Nanobody swaps against a fish lectin

A phenylalanine sits in a loop of the target, shortly after a proline and another phenylalanine and just before a strand histidine. The protein is C-type isolectin Sp-CL4-like from Nerophis lumbriciformis, possibly one domain of it. Every structure here is modeled, and every verdict on binding is a prediction drawn from the modeled interface, with nothing measured.

Target: MPSAVTTILLMGALMVAPAYSWTHEEVAAFCANIELHSCDAGEYRLNGDSCVKFLPSQMTFQEAQEGCQLVDGAVVELASLDEHKKLVCIAFAAVPFRFHYWMGAKRGPDAFEWIRRGKPLKTIPWREGQPDNFNGNEDCVWINSGSWGPVNDGPCSEFSSVACQIPKS

Starting nanobody: EVQLVESGGGLVQPGGSLRLSCAASGYTVSDWGNGWYRQAPGKGREFVAAIFTDGDTHYADSVKGRFTISRDNSKNTVYLQMNSLRAEDTAVYYCAAYIDDKHSRTYWGQGTQVTVSS

Here is the predicted structure of the unmutated complex.
Amino acid sequence: MPSAVTTILLMGALMVAPAYSWTHEEVAAFCANIELHSCDAGEYRLNGDSCVKFLPSQMTFQEAQEGCQLVDGAVVELASLDEHKKLVCIAFAAVPFRFHYWMGAKRGPDAFEWIRRGKPLKTIPWREGQPDNFNGNEDCVWINSGSWGPVNDGPCSEFSSVACQIPKS
Amino acid sequence: EVQLVESGGGLVQPGGSLRLSCAASGYTVSDWGNGWYRQAPGKGREFVAAIFTDGDTHYADSVKGRFTISRDNSKNTVYLQMNSLRAEDTAVYYCAAYIDDKHSRTYWGQGTQVTVSS
């Protein structure tokens, strides 16, 4: 059975085979083609309406929500694959060395849902075999650092990096 | 099962050095990413250093040039060499492993105290 490590995919051919982890070099090479725009100090433009700031500490999900409120934001939500790809490169530039970081989504009755937008988490690929609700307590979602963002469910009490999405005009 | 045990913490004067060790069991340290985090009183758990499976390393800006992460595969151990220590380096230091199995989670040690004071 292929793992993300065993299934080494060429970038052009991989456009149809999501949910794989990349090496640090592969992410660096991809992100060299993505132009990032700064907002205020320590913030990068995600889309026309918002910027992203990574907080300096590892936090549980509840702490992350509270921490993002202190910078007038919320834990990041992604509306498209293009935003997802840009966030990977923002993470790489801002915090090149994290194991994972929170998404602003939680387990709903039928699917994981974006907390603020109230929509199912559909456009972002899950890591192979996920969500698995390991131990029955994995109600939160994160992206693996340094990857194309296969998302994974995990316990909300785990410590993870924090990407805050901040409204901007 | 995965266990991480830190050692080597202690009291040291500013400008001094310490070497932290993280003895791992239940996995092979060269197969996964490993790192060090620290938590000072009243603060969150802050990234310090990491080493990838290919041997690439990364450091927080506050420790670059002073700290070095490394591993010894024959002892299944990850190290943090801390030089030119400062009072602001005082914290509990935690070893972490990201083990990308089907659960894709971070495993943490119990932590070891480093105190830098005159």

Numbering runs sequentially along each chain, without an antibody scheme. Swaps are always in the binder, and each candidate is compared with the incumbent, the best design so far. The first incumbent is the starting nanobody, which has no reliable pose on the target.

1. Problem: What does Y98W+D100N do in CDR3? Solution: The candidate is a poorer predicted binder. It enlarges an aromatic ring and removes a negative charge, but neither design docks reliably, so contacts cannot say why.

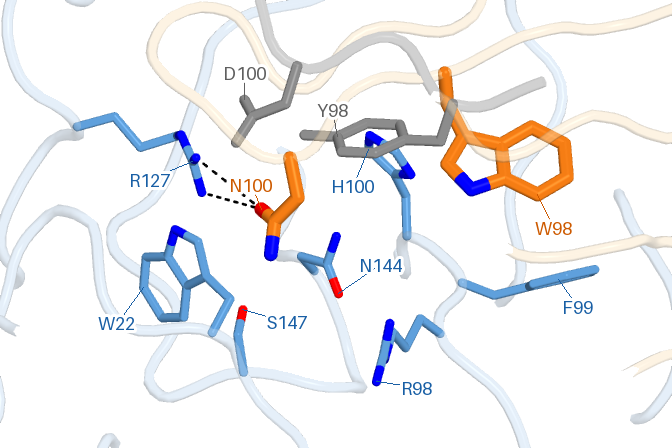
Y98W+D100N near target R98, F99 and H100, with old side chains gray, new ones orange and target residues blue. Only one of the repeated predictions is pictured each time, with dashes for its possible hydrogen bonds; the discussion ignores those that don't recur across predictions.

2. Problem: How does N34S+D100Y fare? Solution: It comes out behind in the prediction. A smaller polar residue in CDR1 and a ring replacing an acid in CDR3 leave the pose uncertain.

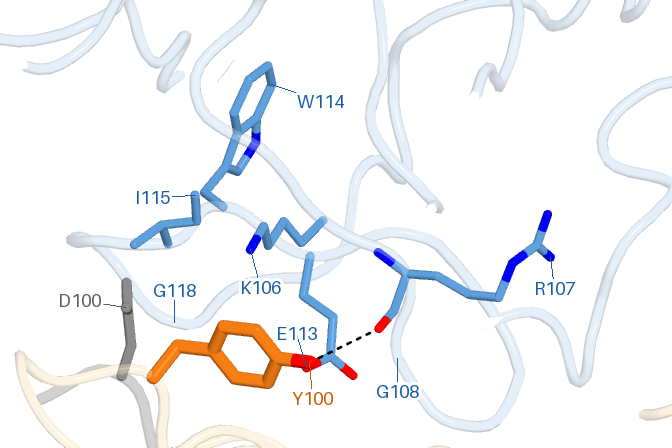
D100Y near target K106, R107 and W114, with the old binder laid onto the new pose.

3. Problem: What follows from A50V+D101Q+H103F? Solution: The trio is computed to be unfavorable. CDR2 gains bulk and CDR3 becomes less polar, with no dependable interface to explain the result.

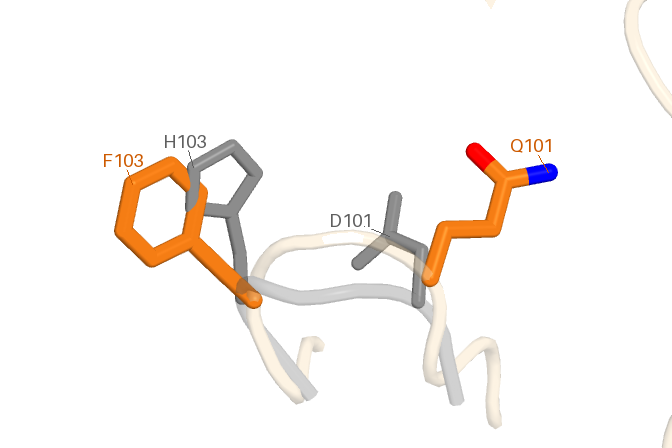
D101Q+H103F, with the old binder laid onto the new pose and no target residue close enough to draw.

4. Problem: What if CDR2 takes D54I? Solution: The swap is predicted to diminish binding. A branched hydrocarbon replaces an acid, and the placement stays unresolved.

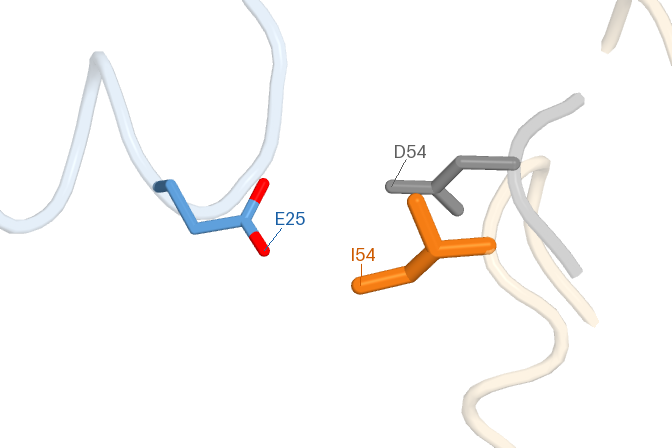
D54I beside target E25.

5. Problem: And D54N, at the same position? Solution: This candidate is less likely to bind, by the model. Asparagine keeps the shape and drops the charge, hinting that the charge matters, though no firm pose supports that inference.

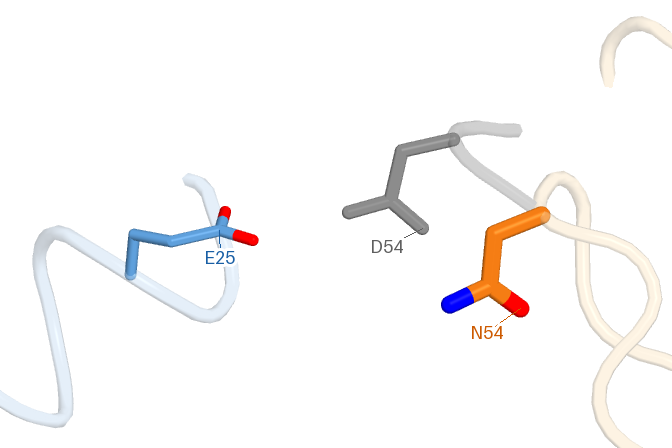
D54N beside target E25.

6. Problem: What does Y98E+T106D bring to CDR3? Solution: The prediction is essentially unchanged. The added acids produce no settled pose, and the incumbent stays.

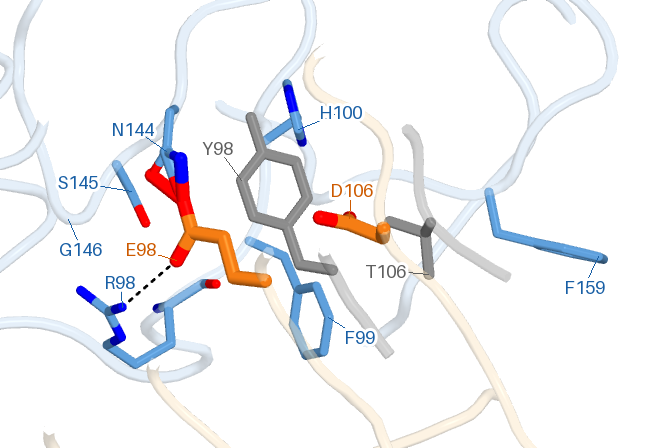
Y98E+T106D near target R98, F99, H100 and F159.

7. Problem: How does D101M compare? Solution: It is a poorer predicted binder. Flexible, nonpolar methionine replaces a CDR3 acid, with no trustworthy contacts before or after.

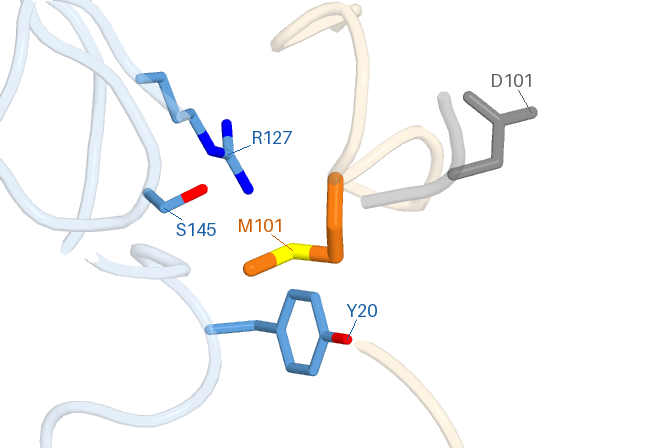
D101M near target Y20 and R127, with the old binder laid onto the new pose.

8. Problem: What about Y98K? Solution: The model finds it unfavorable. A long, positive side chain replaces the CDR3 ring, but the docking is too uncertain to supply a reason.

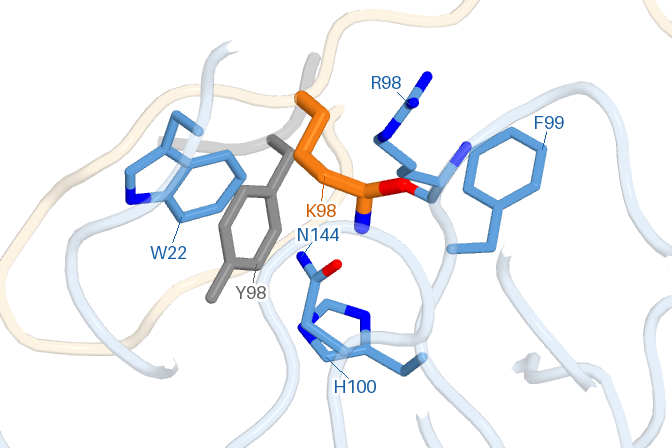
Y98K near target R98, F99 and H100.

9. Problem: What happens with G33P+Y98D+T106R? Solution: The candidate comes out ahead in the prediction and becomes the incumbent. A definite pose appears: P33 in CDR1 rests on target R98, while in CDR3, D98 and R106 both lie against target F99 and R106 hydrogen-bonds to target Q58. Proline may stiffen its loop and arginine offers reach, but no swap can take sole credit.

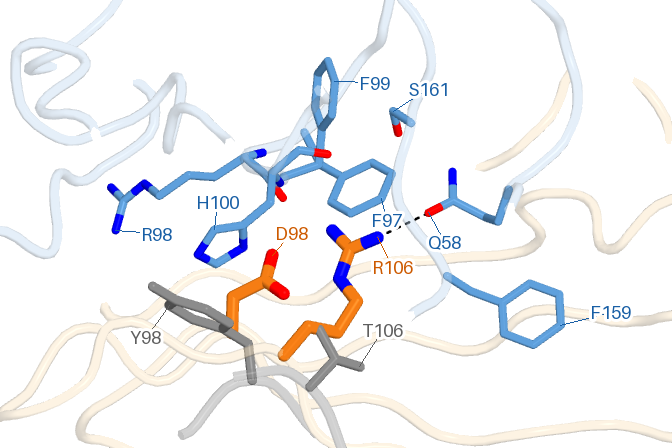
Y98D+T106R near target Q58, R98 and F99.

10. Problem: Where does D31G+S104R leave the design? Solution: It is predicted to diminish binding. CDR1 position 31 has no lasting contact either way. In CDR3, the S104 backbone bonds to target H100 and N152; R104 instead bonds to target S147 and presses against R127, N144 and N152. Lost backbone bonds and repulsion from target R127 plausibly outweigh the added packing.

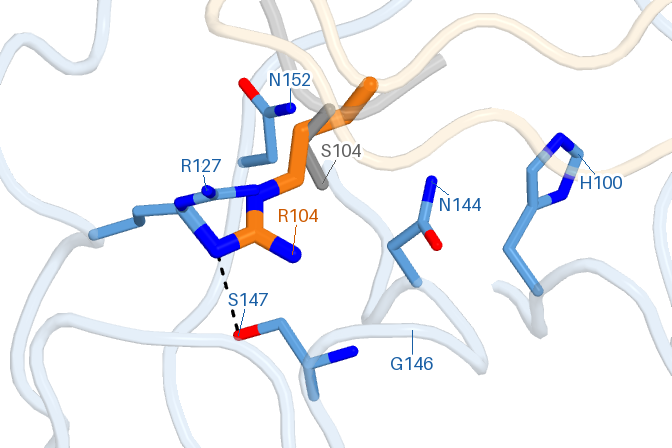
S104R near target R127, N144, S147 and N152.

11. Problem: What is the effect of D54G+D100E+S104L? Solution: The candidate is less likely to bind, by the model, and its pose becomes unreliable. Removing D54 should relieve repulsion from target E25. However, the incumbent's D100 forms a salt bridge with target R127 and bonds to S147, which a longer acid may fit badly, and the backbone bonds of S104 are also at stake. The causes cannot be separated.

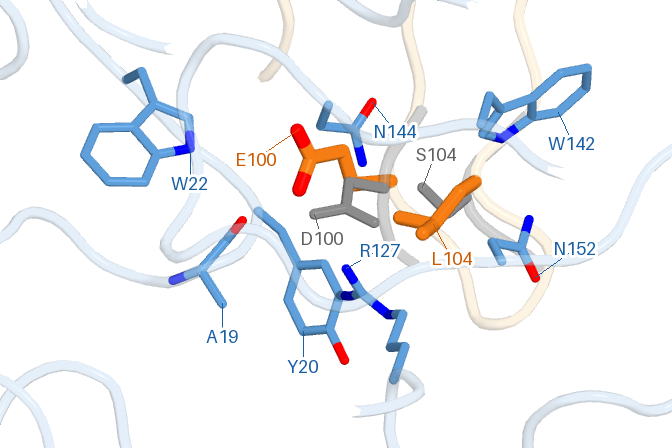
D100E+S104L near target R127, N144 and N152.

12. Problem: How does F52M+R106H perform? Solution: It is level in the prediction, so the incumbent stays. In CDR2, F52 touches target H24 and F97, whereas M52 keeps only F97. H106 gives up arginine's contacts with target Q58 and F99, but bonds to target H100 and the F159 backbone and touches S160. Gains and losses may cancel.

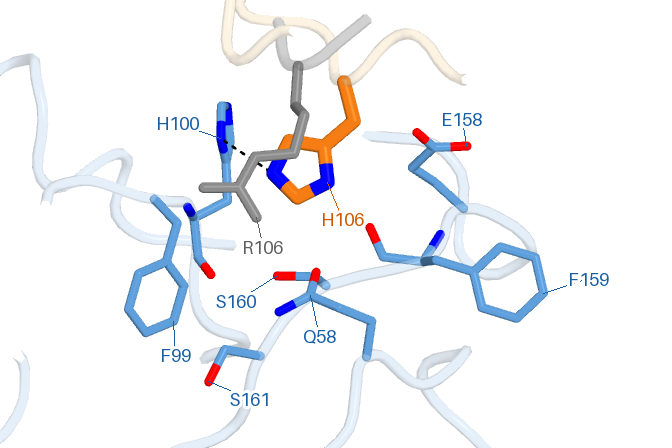
R106H near target Q58, H100, F159 and S160.

13. Problem: What comes of W32Y+D56F? Solution: This is a better predicted binder, and both swaps carry forward. In CDR1, Y32 only grazes target S21, on which the tryptophan rested. In CDR2, F56 sits against target H24, which aspartate hardly reached, so ring-on-ring packing may contribute. Binder P33 now meets target S21, binder H58 meets F97, and D54 bonds to the target H24 backbone, although H103 loses its backbone bond to target N152.

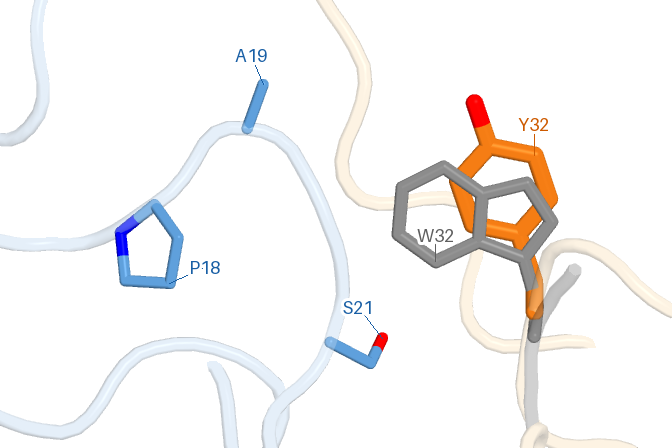
W32Y near target P18, A19 and S21.

14. Problem: What does H58I+R106T change? Solution: The pair is computed to be unfavorable. In CDR2, I58 keeps histidine's contact with target P96 but loses F97. T106 retains target F99 and H100, yet loses E158 and arginine's bonds to Q58 and the F159 backbone, probably for lack of reach. New packing of binder F47 on target P96 and S104 on R127 evidently does not compensate.

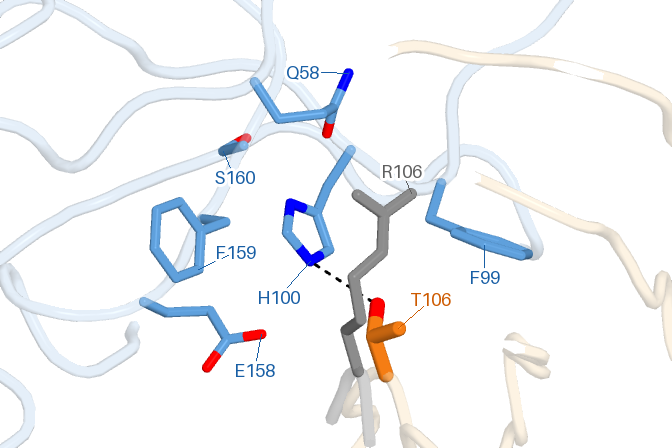
R106T near target Q58, H100, E158 and F159.

15. Problem: How does the site receive T53W+S104Y? Solution: The pair is predicted to boost binding and joins the incumbent. In CDR2, W53 lies on target S21, which threonine only brushed. Y104 trades serine's hydrogen bond to target R127 for packing on R127 and Q130, keeps touching N152 and adds a backbone bond to it. An uncharged ring plausibly suits this arginine's flat face. Binder F52 gains target F99, while P33 leaves S21.

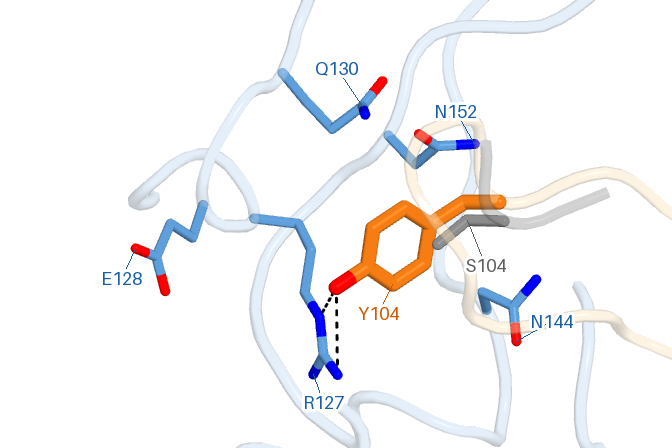
S104Y near target R127, Q130 and N152.

16. Problem: What results from Y32K+R106D? Solution: The candidate is a far poorer predicted binder, with no dependable pose. Y32 has no persistent contact in the incumbent, whereas R106 bonds to target Q58 and the F159 backbone and lies against H100 and E158. A short acid near target E158 is the likelier cause, though the lysine may contribute.

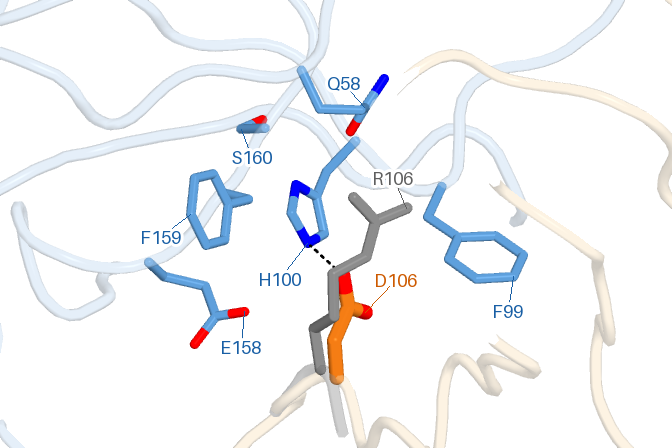
R106D near target Q58, H100, E158 and F159.

17. Problem: What does D54Q do on its own? Solution: It falls far behind in the prediction, and the pose is lost. D54 touches target T23 and bonds to the backbone of helical H24. A short carboxylate suits an exposed backbone NH, and the longer, neutral glutamine probably cannot substitute.

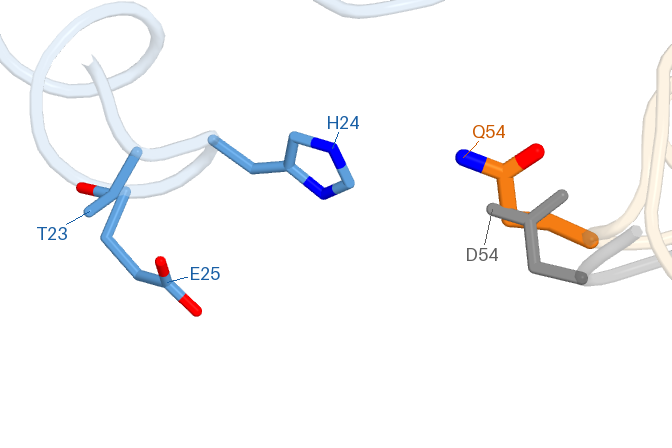
D54Q near target T23, H24 and E25.

18. Problem: What does H58I do on its own? Solution: It is more likely to bind, by the model, and is kept. Histidine here touches only target F97, while isoleucine nestles against P96, F97 and F99, apparently a better match for this greasy loop. Binder W53 also gains target W22. This points to R106T as the liability in candidate 14, although the incumbent has changed since then.

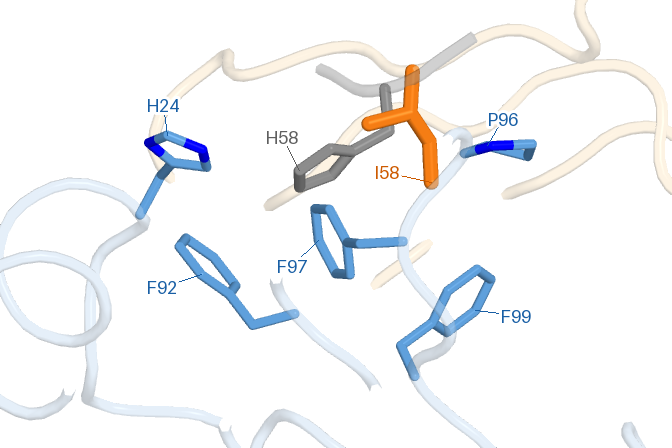
H58I near target P96, F97 and F99.

Candidate 18 is the overall best, a far better predicted binder than the start, with a confidently modeled interface. It carries W32Y+G33P+T53W+D56F+H58I+Y98D+S104Y+T106R.

Final nanobody: EVQLVESGGGLVQPGGSLRLSCAASGYTVSDYPNGWYRQAPGKGREFVAAIFWDGFTIYADSVKGRFTISRDNSKNTVYLQMNSLRAEDTAVYYCAADIDDKHYRRYWGQGTQVTVSS

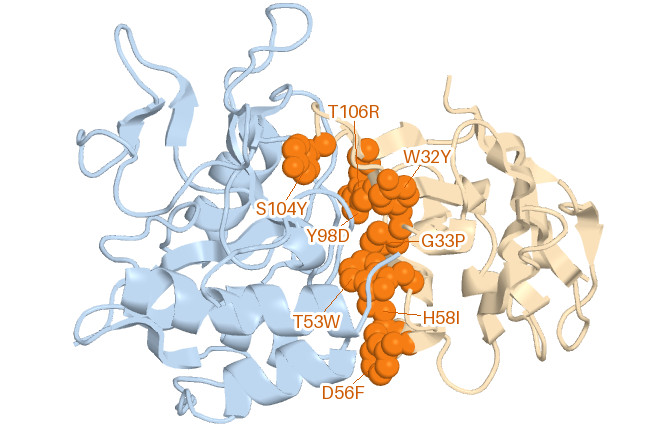
The whole final complex, with the target pale blue, the binder pale orange and side chains that differ from the start as orange spheres.

What does this target want? The predictions favor nonpolar cover for target P96, F97 and F99, supplied by binder F47, A50, F52, F56 and I58. They favor a large ring at binder 53 against target Y20 to W22, with P33 nearby, and aspartate at binder 54 for the target H24 backbone.

In CDR3, they favor aspartate at 100 and tyrosine at 104 beside target R127, with binder H103 and R105 against target F134. Binder 106 appears to need a side chain that can bond to the target F159 backbone, as arginine and histidine both do. Framework Y37, R45 and W108 complete the patch around target Q58, E158 and F159.

The predictions argue against replacing binder D54 and, less firmly because those swaps come in groups, against replacing D100, putting a positive charge at 104, or using a short or acidic side chain at 106.